How can a binder grip helices whose nonpolar side chains lie among charged and polar ones? It must cover the oily patches without leaving buried charges unpaired. That is the problem posed by this site on the bacterial ECF RNA polymerase sigma factor SigE.

Target sequence: MEEKQLVKLAKGGDRRAFEALVSSCAKEIYNLALRLCGDRHKAQDIAQDAFVNAYKSIASFREDSPFSAWVRRIAVNAWKNTVRYEIRRFFTKHDSLDDNYESDDGEIKKQYASSDPPADKVLEDRQKNDSIYAVLALLNPDAREMIVLRDMEEKSYEEIAAMTGLNEGTVKSRIARAREAFKQKFIKMQGEKNES

Starting nanobody: EVQLVESGGGLVQPGGSLRLSCTASGMVLIIPRMGWYRQAPGNQRELAATISFVGGTDYADSVKGRFTISRDKNTVYLQMNSLKPEDTAVYYCHLEILDLGNRRVHYWGQGTQVTVSS

The predicted pose of the binder on its target:
């Protein structure tokens, strides 16, 4: 069944039609979330939240883009909200001066040993991915979004403009700045590793 | 691989209540549906209740109004009120998932006994 037909049915409340739309792009949305957050468990949560939010908002989908592109924007926003929540929670905890520093290994200090792998190039790709994700984590969310969409998802400037609501000139300039920020952080991090 | 952790069964008198829970863990793209099927001795396994990731619910006619299914991400709950002897069965947690290869796969729990005796 074509996407346009499934969208029409889903807007009418057909849950099975919506599930078919989800199946058509679930892997794409999961991989986007994984590239944004670097954590498979968070990526599962972000992807599921994105599809839940897409379901709630399907009536407002203008169909001037593919369904997957629309859900990608929802997923990016869900990820950005997660980042804002984690930052706010961190500052609230430090500002409160709560006596319960429970330090205890109360799981407050989450150490990610990253990723459970996809199959074949696990070792080599894992080493490259660890370095890339470490640098990405140093970028602000908007810069990270641009790098992920343009350089990892390989979206065109026009596609990114449609997703973000920005004109193409703004997209080009933001990508250029994001790439420069990435390069500077990457060089700095590699220089620091070499000193030890 | 997906793992299921079930809890909440037991023995209860007619009119009583139980709450089942089931938590799914493992690497999946999404879990479209979770719920419970039940099987009384000598019978086929039958649907009791399901809930989709968007909150759509389906109930067997025999439990409507008495059972309430709810879901928090990868955990599903079944609140069973006004229990009757005919609700006595093994209750199996059921998942429908999309795995990392985008394949639709079904998983079943080991089952938990619910016994309603007069």
């Amino acid at each position: 069944m074509e996407e346009k037909q499934l969208v029409k049915l889903a807007k009418g409340g057909d849950r099975r039609a919506f599930e078919a739309l989800v199946s058509s792009c679930a892997k794409e949305i999961y991989n986007l979330a994984l590239r944004l957050c670097g954590d498979r468990h968070k990526a599962q949560d972000i992807a599921q939240d994105a599809f839940v939010n897409a379901y709630k908002s399907i009536a407002s989908f203008r169909e001037d883009s593919p369904f997957s592109a629309w859900v990608r924007r929802i997923a990016v926003n869900a990820w950005k909200n997660t980042v804002r929540y984690e930052i706010r929670r961190f500052f609230t905890k430090h500002d409160s001066l709560d006596d319960n520093y429970e330090s205890d290994d109360g799981e407050i200090k989450k150490q990610y040993a990253s990723s459970d792998p996809p199959a074949d190039k696990v070792l080599e790709d894992r080493q490259k991915n660890d370095s890339i994700y470490a640098v990405l984590a140093l970028l602000n969310p908007d810069a990270r979004e641009m790098i992920v969409l343009r350089d990892m998802e390989e979206k065109s400037y026009e596609e990114i403009a449609a997703m973000t609501g920005l004109n193409e000139g703004t997209v080009k300039s933001r990508i250029a700045r994001a790439r420069e920020a990435f390069k500077q952080k990457f060089i700095k991090m590699q220089g620091e590793k070499n000193e030890s | 691989e997906v793992q299921l952790v079930e809890s909440g069964g037991g023995l209860v008198q007619p009119g009583g209540s139980l709450r089942l829970s089931c938590t799914a863990s493992g690497m999946v793209l999404i879990i479209p549906r979770m719920g419970w099927y039940r099987q009384a001795p000598g019978n086929q396994r039958e649907l009791a209740a399901t809930i989709s990731f968007v909150g759509g619910t389906d109930y067997a006619d025999s439990v409507k109004g008495r059972f309430t299914i709810s879901r928090d991400k990868n955990t599903v709950y079944l609140q069973m009120n006004s229990l009757k002897p005919e609700d006595t069965a093994v209750y199996y947690c059921h998942l429908e998932i999309l795995d990392l290869g985008n394949r639709r796969v079904h998983y079943w729990g080991q089952g938990t006994q619910v016994t309603v005796s007069s």

Every interface here is modelled, and every effect on binding is predicted by scoring those models, not measured. Numbering runs sequentially along each chain, not by an antibody scheme.

## Design 1: L29F

In the binder's CDR1 loop, L29 rests against target A26, K27 and Y30. What does an aromatic ring do here?

Result: L29F ranks lower than the start, which remains the running best. The variant has no reliable pose; perhaps the rigid ring fits less well than leucine.

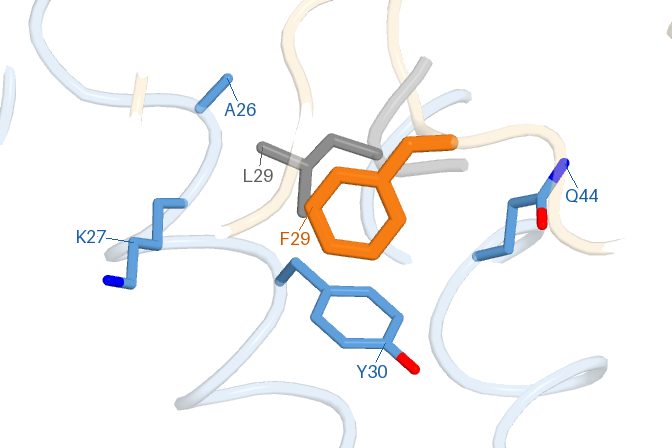
L29F, with the old side chain gray, the new one orange, and target A26, K27, Y30 and Q44 blue. The close-ups each come from a single predicted structure, whose polar contacts are dashed; some don't hold up in repeat predictions, and the text doesn't count them.

## Design 2: L98N

L98 in CDR3 lies against target S23. How does a polar amide fare beside that serine?

Result: L98N is inferior by the score. Its placement is uncertain, but asparagine may cost more to strip of water than it recovers in hydrogen bonds.

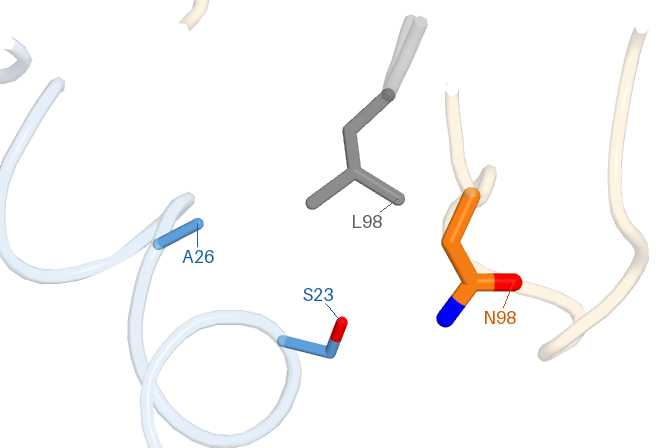
L98N laid onto the earlier pose, beside target S23 and A26.

## Design 3: R33Y

R33 in CDR1 forms a salt bridge with target E19 but sits near the target's positive R16. What happens with uncharged tyrosine?

Result: R33Y ranks about level and is not kept. Tyrosine packs against and hydrogen-bonds to target E19, while binder M27 meets target Q44 and binder K73 pairs with target D49. Gains and losses may cancel.

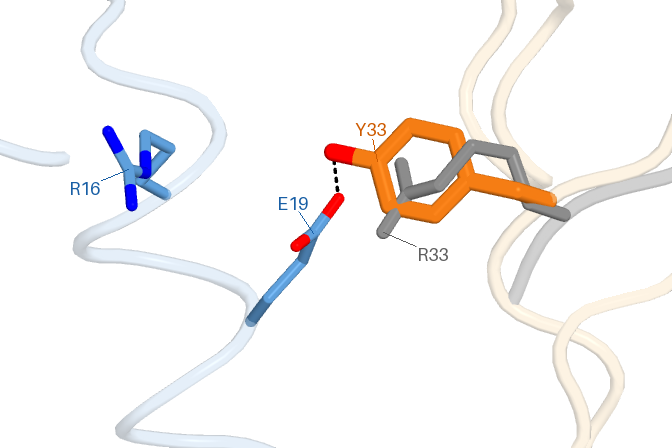
R33Y with target R16 and E19.

## Design 4: I31L, F53H, L100F

I31 in CDR1 grazes target Q48, F53 in CDR2 covers target F18, V22, F51 and V52, and L100 in CDR3 touches target Y30. What follows from changing all three?

Result: The design ranks far lower and cannot be placed confidently. Polar histidine on a hydrophobic patch is a plausible cause, but no substitution is isolated.

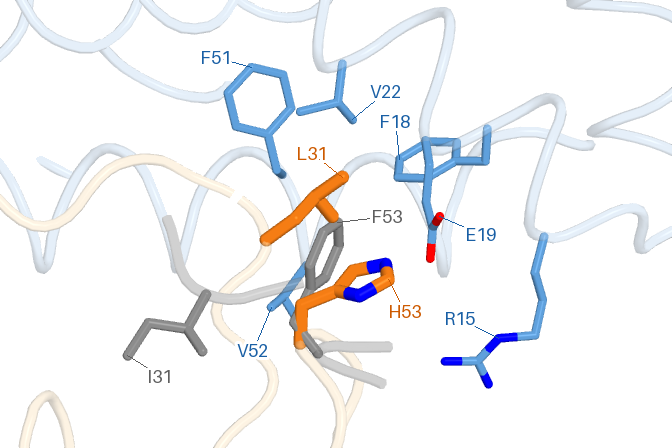
F53H and I31L with target R15, F18, E19, V22, F51 and V52.

## Design 5: R33A

What if binder R33, near target E19 and R16, is trimmed to alanine?

Result: The ranking is essentially unchanged, and the start remains the running best. Alanine makes no lasting contact, so arginine's attraction and repulsion may roughly balance.

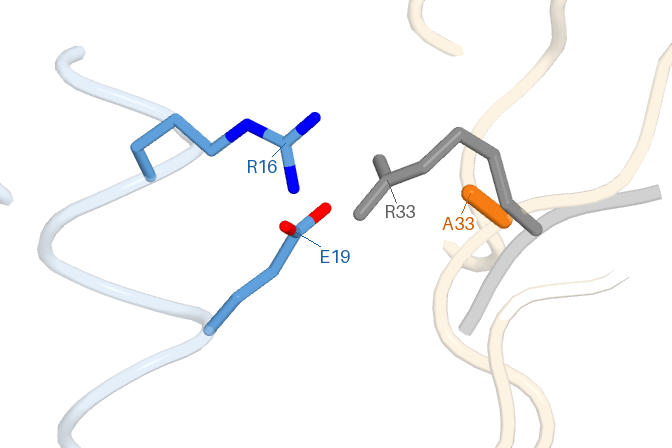
R33A with target R16 and E19.

## Design 6: G26A

The binder's G26, in CDR1, only brushes target Q44. What does adding a methyl group do?

Result: G26A ranks higher and becomes the running best. Its backbone hydrogen-bonds to target Q44, and the binder's framework K73 gains a salt bridge with target D49. Alanine is less flexible than glycine and may steady the loop.

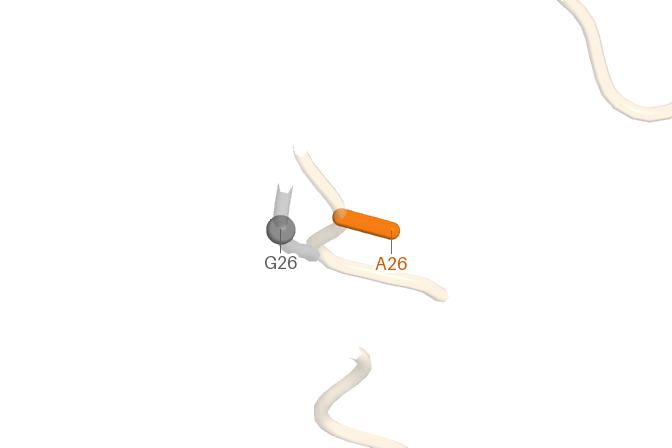
G26A, with no target residue close enough to be drawn.

## Design 7: A26Q

Binder A26 now holds target Q44 through its backbone. How does a longer, polar glutamine compare?

Result: A26Q is far inferior by the score. No dependable pose emerges; the position may have little room for a long side chain.

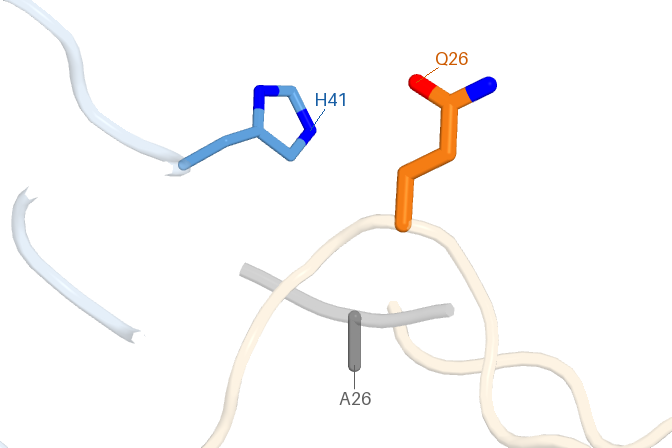
A26Q laid onto the earlier pose, near target H41.

## Design 8: S52E

S52 in CDR2 skims target R15 and E19. What does a negative charge do near this mixed pair?

Result: S52E ranks far lower, with its pose unresolved. Repulsion from target E19, or simple crowding, may outweigh any attraction to target R15.

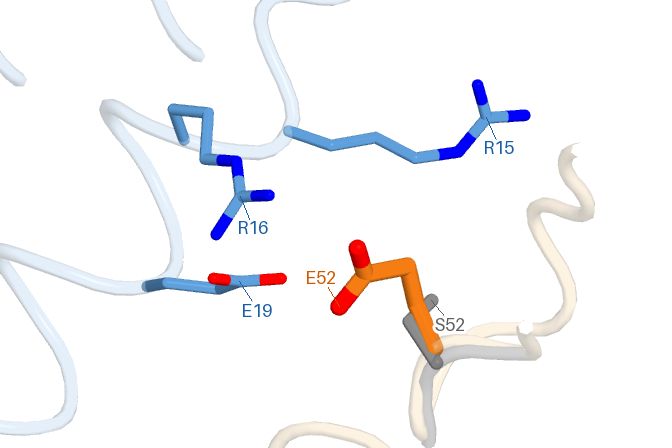
S52E laid onto the earlier pose, with target R15, R16 and E19.

## Design 9: R33K

Binder R33 still pairs with target E19 near target R16. What happens when lysine supplies the charge?

Result: R33K ranks lower. Lysine finds no stable partner, perhaps lacking arginine's reach. Contacts alone do not explain the drop, since alanine loses the same bridge without penalty in the starting design.

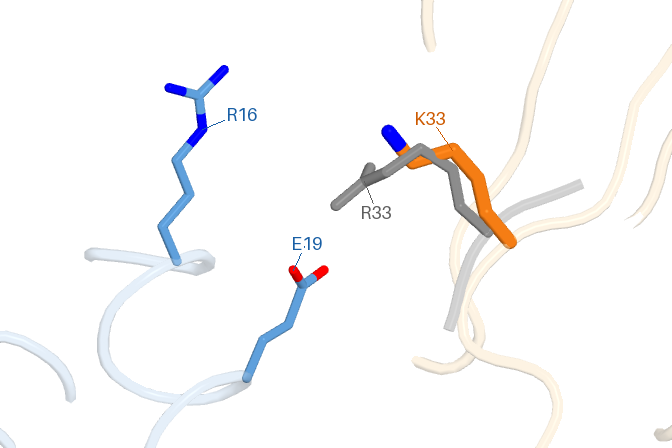
R33K with target R16 and E19.

## Design 10: A26G, V28I, R33S

In CDR1, A26 bonds to target Q44, V28 lightly touches target Y30 and Q44, and R33 pairs with target E19. How do glycine, isoleucine and serine fare together?

Result: The design is inferior by the score, and its contacts are uncertain. Undoing G26A probably contributes, though the other substitutions may matter too.

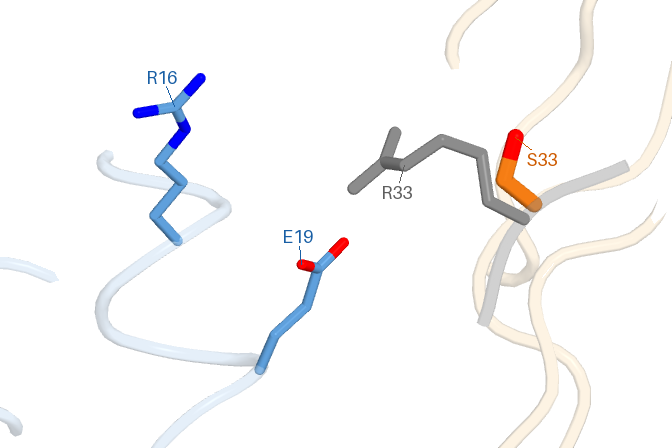
R33S with target R16 and E19.

## Design 11: A26N, L29F, I30Y

Binder A26 bonds to target Q44, binder L29 meets target A26, K27 and Y30, and binder I30 touches target F51. What if all three CDR1 residues grow?

Result: The design ranks far lower and finds no trustworthy pose. Crowding is possible; L29F is unfavorable alone in the starting design, but each substitution's share here is unknown.

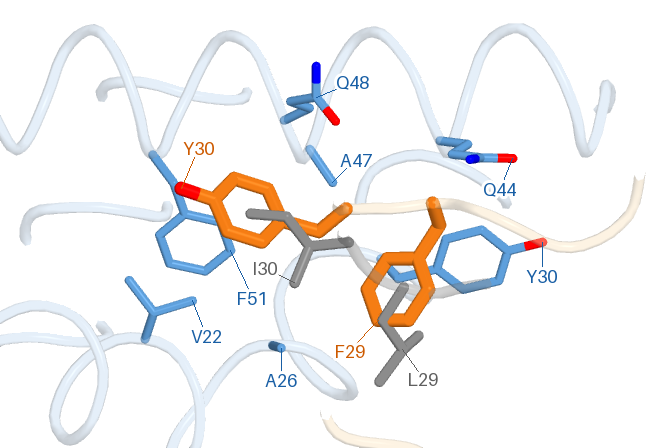
L29F and I30Y laid onto the earlier pose, with target V22, A26, Y30, Q44, A47, Q48 and F51.

## Design 12: L29P

What does proline do in place of binder L29, against target A26, K27 and Y30?

Result: L29P ranks lower. Proline keeps only target Y30, and although binder I30 gains target A47, binder F53 loses target F18. The compact ring likely covers less surface and may shift the loop.

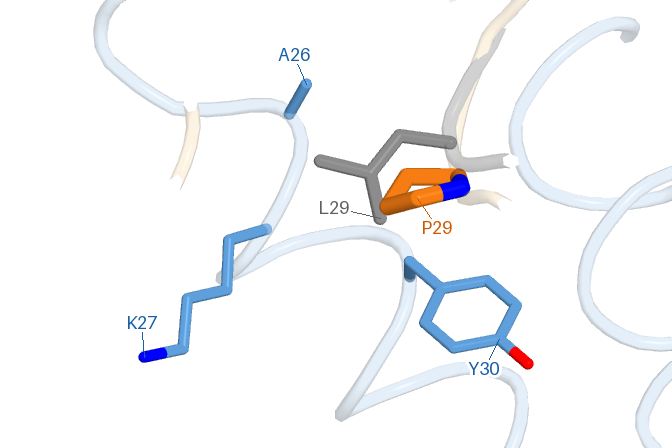
L29P with target A26, K27 and Y30.

## Design 13: L29E

Binder L29 touches the target's positive K27 as well as its A26 and Y30. How does glutamate fare there?

Result: L29E is far inferior by the score, with no reliable placement. Together with phenylalanine and proline, this suggests the spot suits leucine's shape and nonpolar character.

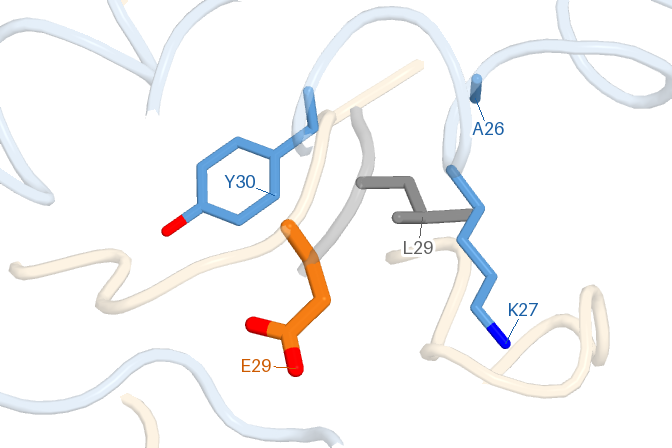
L29E with target A26, K27 and Y30.

## Design 14: F53L

In the running best, still carrying only G26A, F53 of CDR2 contacts target F18, F51 and V52. What happens when leucine replaces the ring?

Result: F53L ranks far higher and is carried forward. Leucine sits against target Q48 and V52. Binder V28 and I31 gain backbone hydrogen bonds to target Q44 and Q48 respectively, and binder I30 reaches target A26. A smaller side chain that stays nonpolar may let CDR1 settle closer.

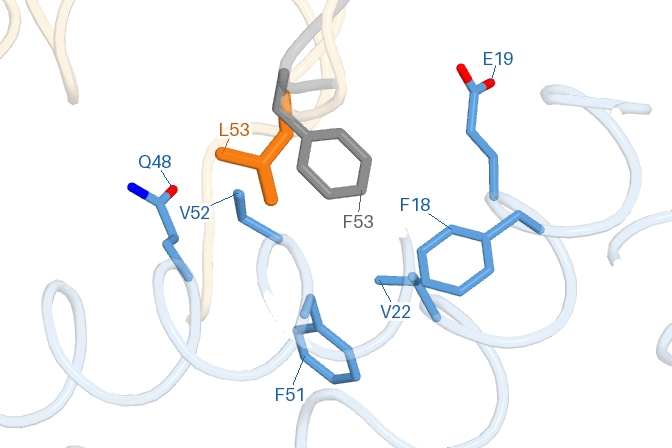
F53L with target F18, E19, V22, Q48, F51 and V52.

## Design 15: P32F, G56A, H106D

P32 in CDR1 and H106 in CDR3 make no lasting contact, while G56 in CDR2 grazes target R15. What do a ring at 32, a methyl at 56 and an acid at 106 bring?

Result: The design is superior by the score and becomes the running best. Binder F32 covers target E19 and V22, binder A56 meets target R15, and binder D106 finds no steady partner. Binder I30 gains target V22, and binder R104 pairs with target E19. Binder A26 loses its bond to target Q44, while binder I30 and V54 lose target A26 and F18 respectively. Added packing may explain the gain, but no single substitution can be credited.

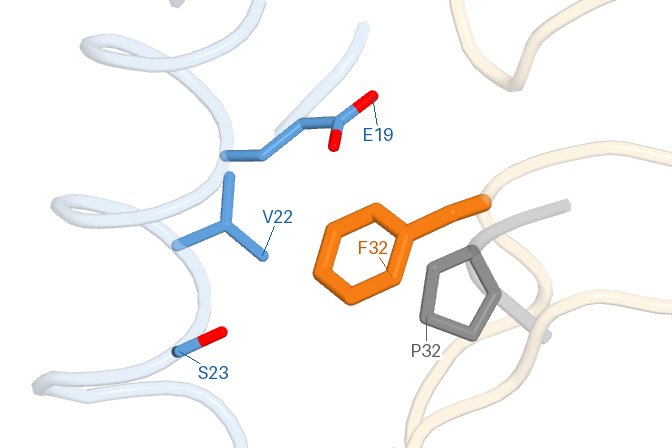
P32F with target E19, V22 and S23.

## What does this target want?

The overall best design carries G26A, P32F, F53L, G56A and H106D. It ranks far higher than the start, and its interface is confidently predicted.

Final sequence: EVQLVESGGGLVQPGGSLRLSCTASAMVLIIFRMGWYRQAPGNQRELAATISLVGATDYADSVKGRFTISRDKNTVYLQMNSLKPEDTAVYYCHLEILDLGNRRVDYWGQGTQVTVSS

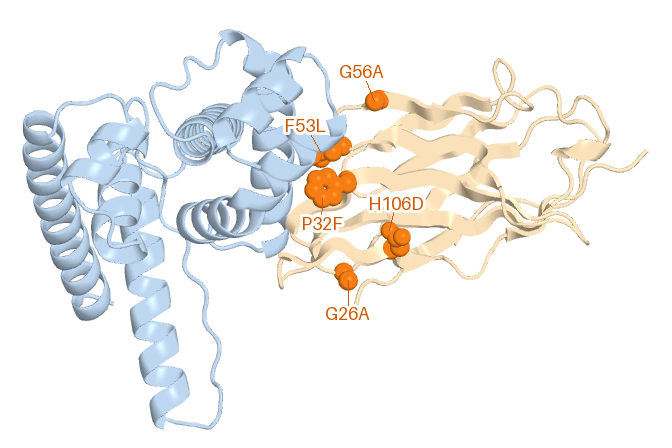
The final complex, with the target pale blue, the binder pale orange and side chains that differ from the start as orange spheres.

The predictions favor a nonpolar core: leucine at binder position 29 against target A26, K27 and Y30, isoleucine at 30 against target V22, Q48 and F51, and leucine at 53 against target Q48 and V52. They also favor alanine at binder 26 and leucine at 98. Binder F32 and A56 are supported only as a group with D106.

Polar contacts surround that core in the model. Binder R33 and R104 pair with target E19, binder K73 pairs with target D49, and binder N74 and the I31 backbone hydrogen-bond to target Q48. The R33 bridge appears dispensable, at least in the starting design.

On the binder, the predictions favor avoiding phenylalanine, proline or glutamate at 29, glutamine at 26, lysine at 33, glutamate at 52 and asparagine at 98. A nearby positive charge on the target is not reason enough to add an acid; well-sized nonpolar side chains fare better.